The binder covers a mixed surface on a riboflavin biosynthesis protein from Bacilli: strands bearing both polar and nonpolar side chains, a helix with exposed hydrophobic residues, and loops rich in phenylalanine and arginine. The structures and binding effects described here are computed estimates that await experimental confirmation.

Target sequence: MEILEFNDELKFDEELILVLGYFDGLHRGHQSLFTEAKKIAAVLNLKIAVFTFPEKPTLTFNKFEPEMLLKLTSDEKRADLFAENGVDYLVFKDFTSNFAHQTSTEFAESVVKRFNPKVVITGFDYTTGSDMKNLKSTEDYRVVIMPEKADEHGKISSTRIRKAVEEGDIAQANELLGYSYETRGLVVHGFARGRQLGYPTANLVIKDYVHLPAVGVYTCDVIFAGERHRGFASIGYNDTFNGTEKTVEVHIFDFNGEIYGEKLTVLWLDKIRDMIKFDGIDQLIKQMKEDEQIARDFKA

Starting minibinder: MITEEEDELLYELSEFYMEFEGLVSTRHLVLNYFRDLYEKNPEELLEFMEDFAKEHKNSPNYEEFMELIKELKKLVEKKER

A model of the two together, with the target as the first chain:
Amino acid sequence: MEILEFNDELKFDEELILVLGYFDGLHRGHQSLFTEAKKIAAVLNLKIAVFTFPEKPTLTFNKFEPEMLLKLTSDEKRADLFAENGVDYLVFKDFTSNFAHQTSTEFAESVVKRFNPKVVITGFDYTTGSDMKNLKSTEDYRVVIMPEKADEHGKISSTRIRKAVEEGDIAQANELLGYSYETRGLVVHGFARGRQLGYPTANLVIKDYVHLPAVGVYTCDVIFAGERHRGFASIGYNDTFNGTEKTVEVHIFDFNGEIYGEKLTVLWLDKIRDMIKFDGIDQLIKQMKEDEQIARDFKA
Amino acid sequence: MITEEEDELLYELSEFYMEFEGLVSTRHLVLNYFRDLYEKNPEELLEFMEDFAKEHKNSPNYEEFMELIKELKKLVEKKER
């Protein structure tokens, strides 16, 4: 897959399939567009291009709030998902106010035609230009508008998945995504003195603007050094004065190595429970043994 | 409200506790319990840690743990003033 910038020099000499959208999470509804794109590509012997944005367009239209930076995937995961879905060219354009002021007709002329498309594929809710119109077929290309994907509870959408993640319903999020929700982090010492007693947990620093699950205790798998391990994770708050930032801690079962400085991928599998206040240490220890057993016994 | 100094000490105490007990857990779980106890009754946490230490006198890290308990004792005594 080639990753390209949309600029005045960008040119495609061959006909291709163009897929339009932002695709936050690249969930099962989004994947249906790429399933159709791959079917058409096989019949017509064409490559697949995506035209998209590095950041969500909502940042350009709305008063800034910091949570607007949050996405369902890291930039790296989003690119991996595009590649896994058969994309040959991933083309980025900054979504500026000048770009946003184009009409649907201007978008078709200045953007769509630049890809030399035979077929253009969009979701049912995709509109173009300041006039908010659906892209229309021309003599040069056919527009395929994919129907809404839904399950028994309604539309499969990034908003629904985001709510599930924020509520800690990771099983629901994973079902809608078609893959395990993930967080990537760097293993660091805690904010304490960094003493070496043993290695009971991994403290993660998350640099990506990705939604974290709710505070609680979770079954997870952990990927590092190309190997997948079972463990469990807790999400808590940094508890000095404000306690407003979530912290992620992971225990990797049956692992006794030092991993400070390693990059981990946490695959969230299921929520075990909320945080509980305990009347005594014996109740805490009993609950922790139950948490371990639940995580070890979990079958994806 | 727990100060940054107090919380760093509770963090380290939770790590020693988990190590000596051989607990399979994340520190959030033990630390949250110690935070709650310290806020409600810091003397009770100190007594718990002192009694716990008596059971681990032969631990490789016993002396370092006792240093942390001495720090906890100083903080508990300051809270009464």

Each trial modifies the best design so far, called the incumbent, and is compared with it.

Trial 1 changes binder phenylalanine 16 to tyrosine and serine 25 to glycine. Phe16, in helix 1, rests on target Leu197, and Ser25, in the following loop, on target Met288. The predicted verdict is strongly stabilizing for binding, and both substitutions are kept. Tyr16 adds contact with target Arg195, while Gly25 only grazes the surface. Glycine may let the loop settle more comfortably, but the two contributions cannot be separated.

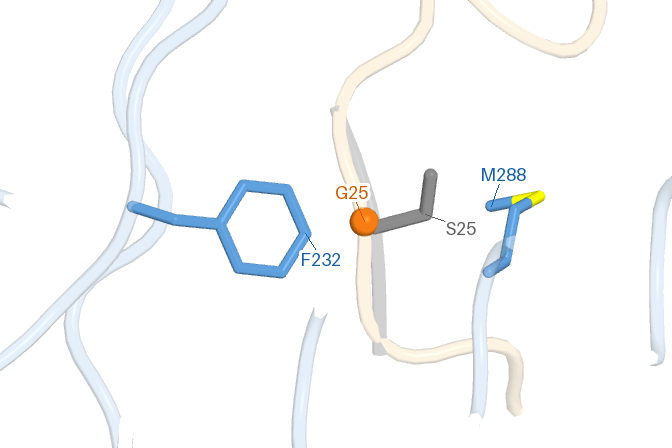
Serine 25 to glycine, with the old side chain gray, the new residue orange, and target Phe232 and Met288 blue. In every panel, a dashed line is a polar contact in that particular model; a bond that most other predictions lack is treated as absent in the text.

Trial 2 changes arginine 27 to lysine and histidine 28 to arginine, at the start of helix 2. Both original residues make backbone hydrogen bonds to target Glu249; the arginine also touches target Thr201, and the histidine bonds to target Ser234 and Thr247. Swap in the pair and the design is expected to bind much like the incumbent, which stays. The backbone bonds survive, and a salt bridge from Arg28 to Glu249 may offset the lost histidine bonds.

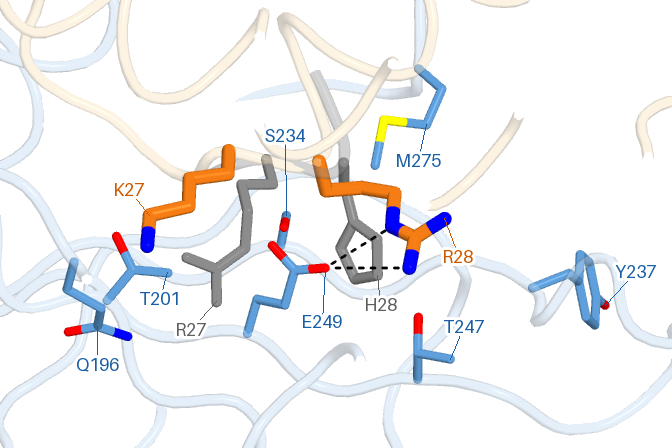
Arginine 27 to lysine and histidine 28 to arginine, near target Thr201, Ser234 and Glu249.

Trial 3 changes threonine 26 to proline. This loop residue lies against target Thr201, Phe232, Glu249 and Val250 and hydrogen-bonds to Ser234. Predicted binding rises, and proline joins the incumbent. Its ring gains target Ala233 and His251, and binder Leu29 reaches target Val217 and Ser234. A stiffer, better-fitting loop probably outweighs the hydrogen bonds to Ser234 that binder positions 26 and 28 surrender.

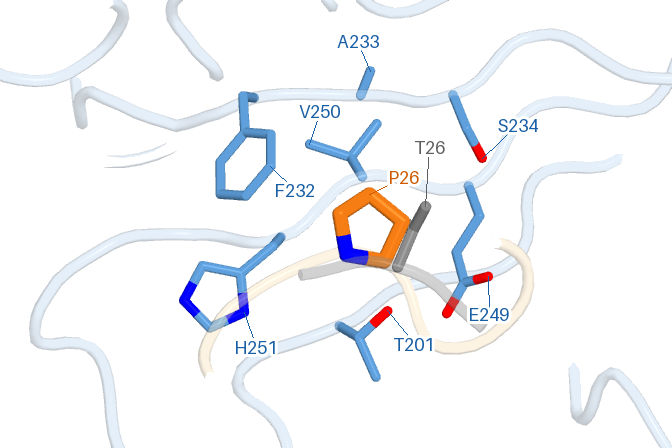
Threonine 26 to proline, with target Phe232, Ala233, Ser234 and His251.

Trial 4 changes histidine 28 to serine. The histidine now leans on target Glu249 and bonds to it through both side chain and backbone. The computed verdict is neutral for binding, so histidine remains. Serine keeps those bonds and adds one to target Ser234, suggesting that polarity matters more here than bulk.

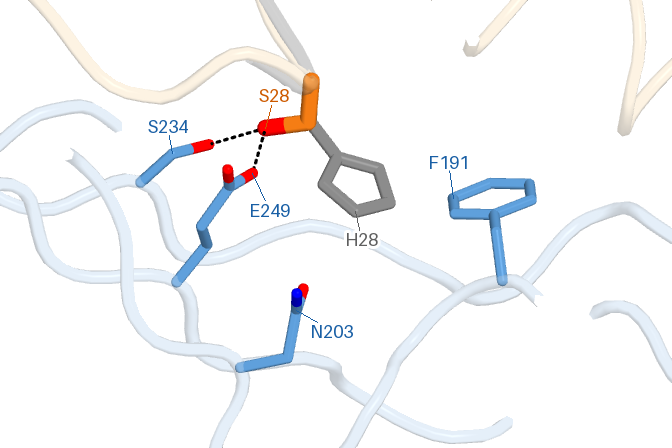
Histidine 28 to serine, beside target Ser234 and Glu249.

Trial 5 changes the same partner of Glu249, histidine 28, to leucine. With leucine swapped in, the design ends up a weaker predicted binder and is set aside. Only the backbone bond persists at this position, although binder Arg27 gains a salt bridge to Glu249. The likely cost is a nonpolar side chain that cannot hydrogen-bond to the glutamate.

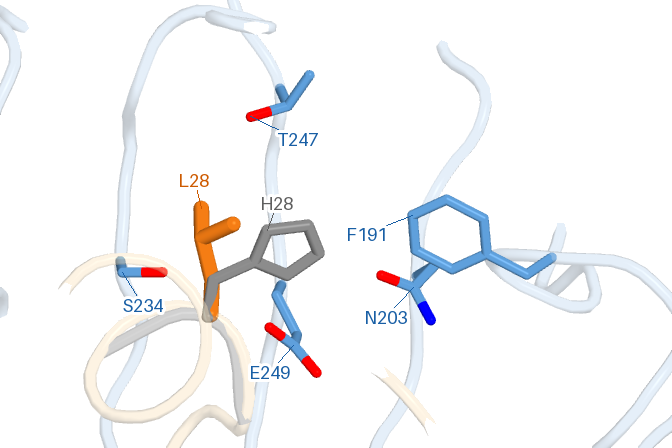
Histidine 28 to leucine, beside target Ser234, Thr247 and Glu249.

Trial 6 changes glutamate 15 to glutamine in helix 1, where it brushes target Arg195, Gln196 and Leu197. Modelled binding stays level, and the incumbent stands. Glutamine settles against Leu197, but the charge at this peripheral position appears to matter little.

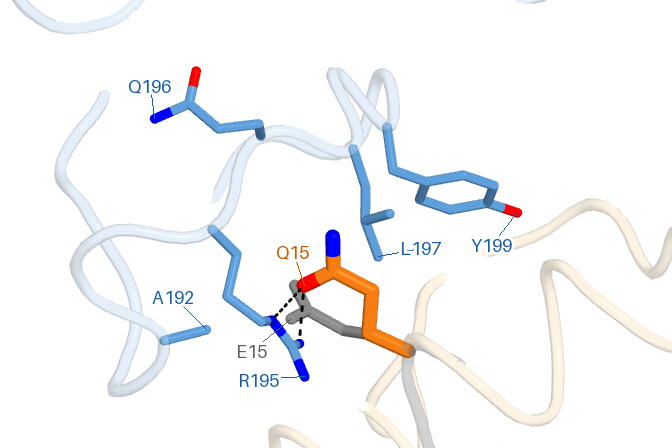
Glutamate 15 to glutamine, near target Arg195, Gln196 and Leu197.

Trial 7 changes proline 26 to alanine and valine 30 to isoleucine. The proline sits on the target's strands around Phe232, and the valine, in helix 2, on target Met288. The pair is predicted to be strongly destabilizing for binding and is discarded. No reliable bound arrangement emerges, so contacts cannot explain the loss. A loosened loop or crowding by isoleucine could be responsible.

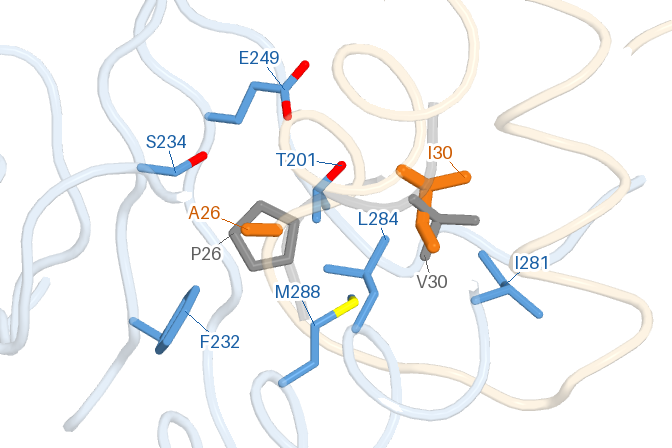
Proline 26 to alanine and valine 30 to isoleucine, with target Phe232, Ser234 and Met288.

Trial 8 changes tyrosine 33 to isoleucine in helix 2. The tyrosine spans target Phe278, Gly280, Ile281 and Leu284 and hydrogen-bonds to the Ile281 backbone. The swap yields a weaker binder in the prediction, so tyrosine stays. Isoleucine retains only Phe278 and Leu284. Hydrophobicity alone apparently cannot replace the ring's reach and the hydrogen bond.

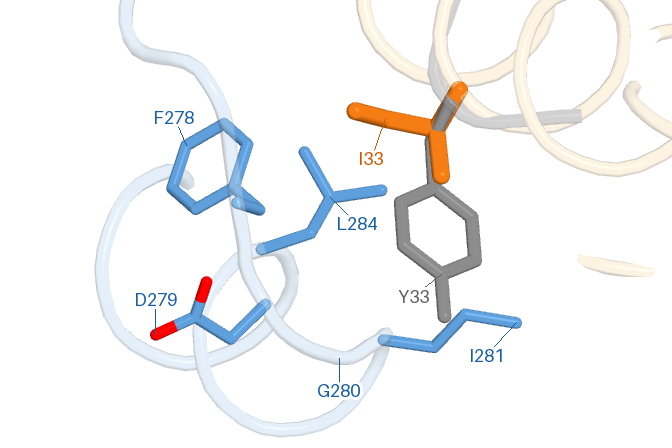
Tyrosine 33 to isoleucine, among target Phe278, Gly280, Ile281 and Leu284.

Trial 9 changes histidine 28 to phenylalanine and arginine 35 to methionine, both in helix 2. The histidine bonds to target Glu249, while the arginine skims target Phe191. Predicted binding drops sharply, and neither substitution is kept. Phe28 meets target Gly236 and Met275 but lacks the side-chain bond to Glu249, and Met35 finds no lasting partner. This echoes the leucine result, though the methionine may share responsibility.

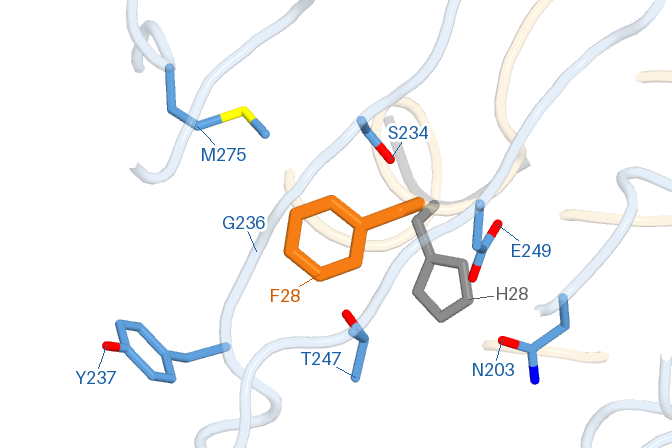
Histidine 28 to phenylalanine, with target Gly236, Glu249 and Met275.

Trial 10 changes aspartate 7 to valine in helix 1, at the fringe of target Phe191 and Thr240. The predicted effect on binding is neutral, and aspartate is retained. Valine lies against Phe191, but this added nonpolar contact seems too peripheral to help.

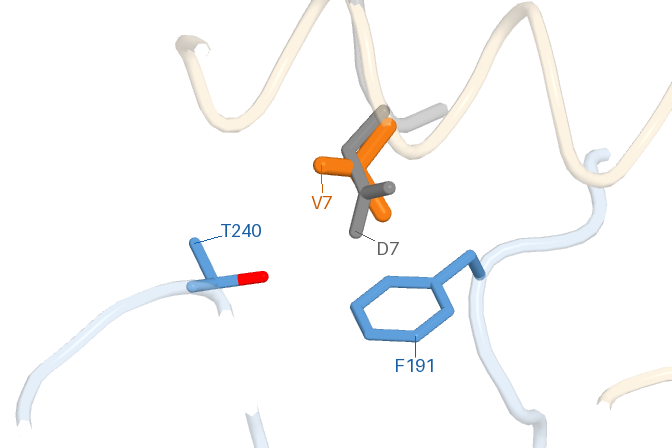
Aspartate 7 to valine, near target Phe191 and Thr240.

Trial 11 changes methionine 18 to tyrosine in helix 1 and glutamate 71 to lysine in helix 4. The methionine scarcely reaches target Met288, and the glutamate forms a salt bridge with target Arg193. Swap in both and the binder is predicted to be weaker, leaving the incumbent in place. Tyr18 hydrogen-bonds to target His251, but the salt bridge disappears and binder Leu29 loses target Val217. Either tyrosine's bulk or repulsion between lysine and Arg193 could explain the decline.

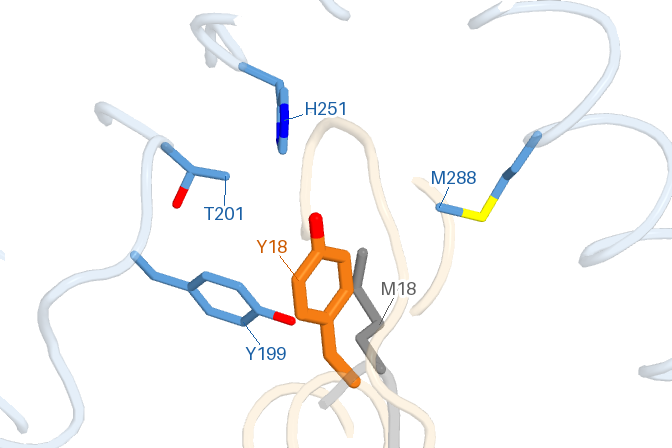
Methionine 18 to tyrosine, with target Tyr199, His251 and Met288.

Trial 12 changes proline 26 to tryptophan, where the binder's loop meets target Phe232, Ala233, Ser234, Glu249 and His251. Computed binding falls steeply, and proline stays. The binder can no longer be placed with confidence, plausibly because the indole is too large for a site that accepts threonine and proline.

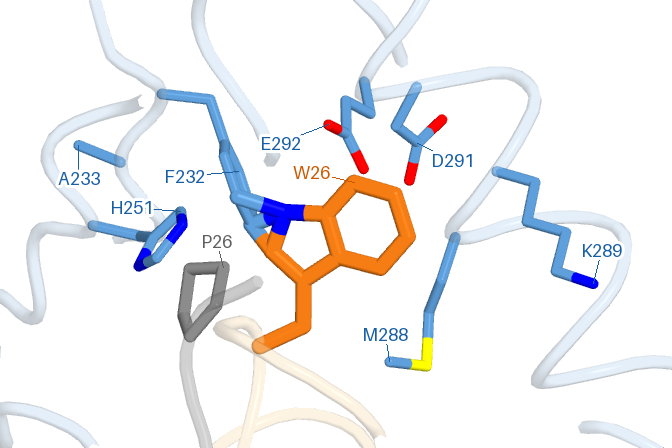
Proline 26 to tryptophan, with target Phe232, His251 and Met288.

Trial 13 changes arginine 27 to valine. The arginine touches target Thr201 and makes a backbone bond to target Glu249. The modelled verdict is stabilizing for binding, and valine is carried forward. It preserves the backbone bond and rests on target Tyr199, while binder Phe34 gains target Ile281. A compact nonpolar group probably suits the Tyr199 ring better than a long, flexible, charged one.

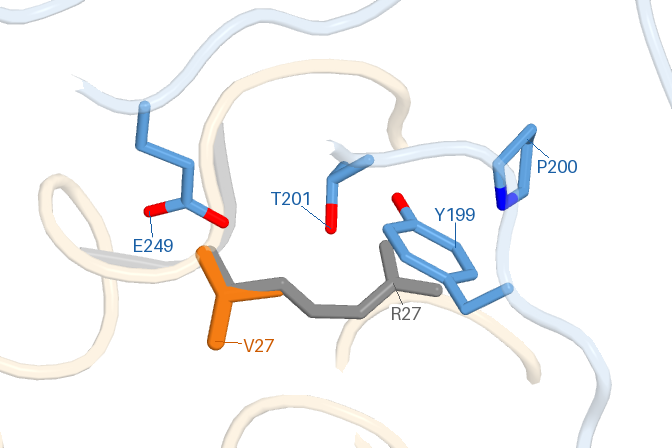
Arginine 27 to valine, beside target Tyr199, Thr201 and Glu249.

Trial 14 changes tyrosine 17 to phenylalanine in helix 1 and asparagine 61 to glycine in a loop. The tyrosine contacts target Ile281, and the asparagine lightly touches target Leu197. With both swapped in, expected binding resembles the incumbent's, and neither is adopted. Phe17 covers target Ile281 and Ile285, while Gly61 makes no stable contact. The tyrosine hydroxyl appears dispensable.

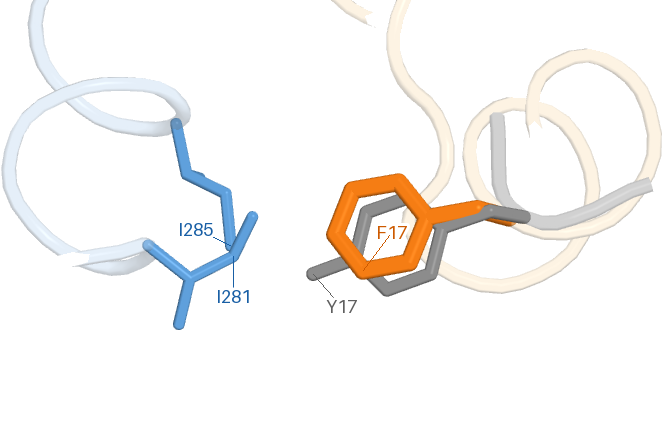
Tyrosine 17 to phenylalanine, against target Ile281 and Ile285.

Trial 15 changes aspartate 7 to isoleucine and glutamate 19 to aspartate, both in helix 1. Asp7 now touches target Phe191 and bonds to target Thr240, while Glu19 grazes target Leu197. Predicted binding holds level, so the incumbent stays. Ile7 contacts target Phe191 and Asp239, Asp19 meets Leu197, and binder Arg35 forms a salt bridge with Asp239. These gains may merely balance the lost hydrogen bond.

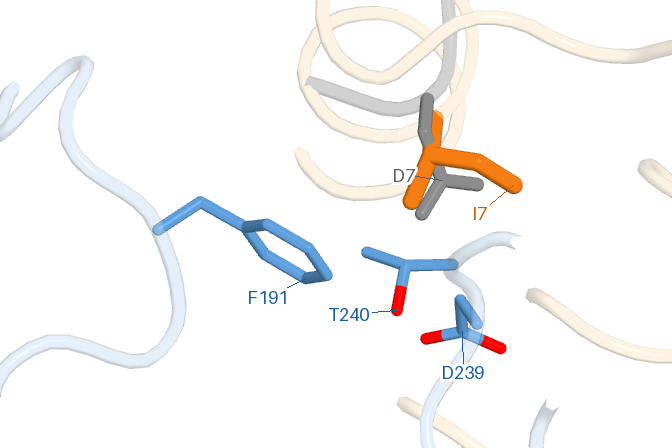
Aspartate 7 to isoleucine, near target Phe191, Asp239 and Thr240.

Trial 16 changes tyrosine 11 to histidine in helix 1. The tyrosine lies on target Phe191 and hydrogen-bonds to target Asn203. The substitution is computed to be neutral for binding and is not kept. Histidine preserves the Phe191 contact without the bond, suggesting that either ring serves.

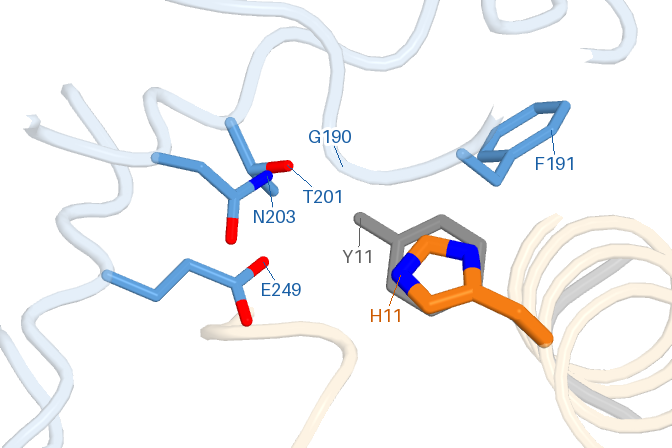
Tyrosine 11 to histidine, beside target Phe191 and Asn203.

Trial 17 changes glutamate 71, the salt-bridge partner of target Arg193, to glutamine. Swap in glutamine and the design is predicted to bind about as well as the incumbent, which remains. Gln71 has no persistent target contact, so the bridge seems to contribute little, and its loss alone is unlikely to explain trial 11.

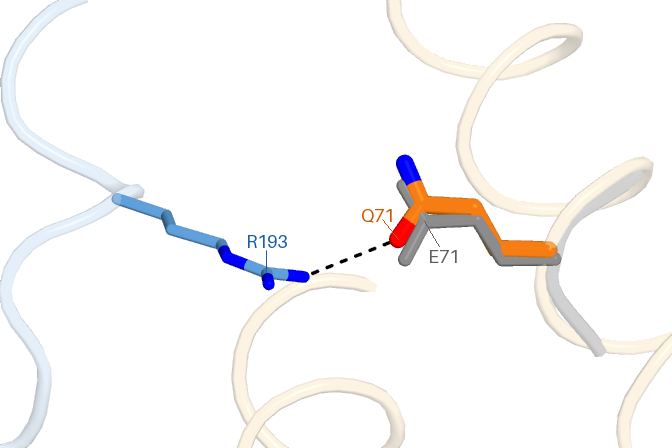
Glutamate 71 to glutamine, with target Arg193.

The best design is the incumbent from trial 13, carrying phenylalanine 16 to tyrosine, serine 25 to glycine, threonine 26 to proline and arginine 27 to valine. Its interface is modelled with confidence, and its predicted binding is far better than that of the starting design.

Final sequence: MITEEEDELLYELSEYYMEFEGLVGPVHLVLNYFRDLYEKNPEELLEFMEDFAKEHKNSPNYEEFMELIKELKKLVEKKER

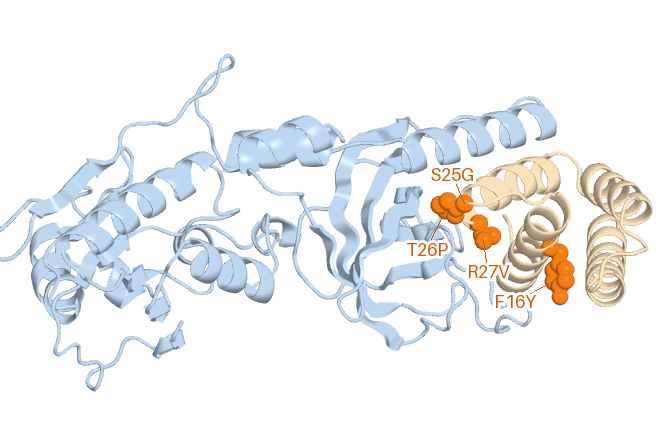
The final complex, with the target pale blue, the binder pale orange, and side chains that differ from the start as orange spheres.

Against this target, the predictions favor a compact loop leading into binder helix 2. Proline suits position 26 on the target's strands, and valine suits position 27 beside target Tyr199. Gly25 and Tyr16 are favored as a pair. Position 28 prefers a polar side chain able to engage target Glu249, alongside the backbone bonds from positions 27 and 28. Binder Tyr33 supplies broad packing and a hydrogen bond at target Ile281, while binder Leu29 and Val30 cover target Met288.

The predictions disfavor great bulk at binder position 26, a nonpolar side chain at 28, and a shorter aliphatic one at 33. They also disfavor Ala26 combined with Ile30, and Tyr18 combined with Lys71. Binder positions 7, 11, 15, 17 and 19 tolerate the substitutions tried, but extra contacts there bring no clear gain in predicted binding.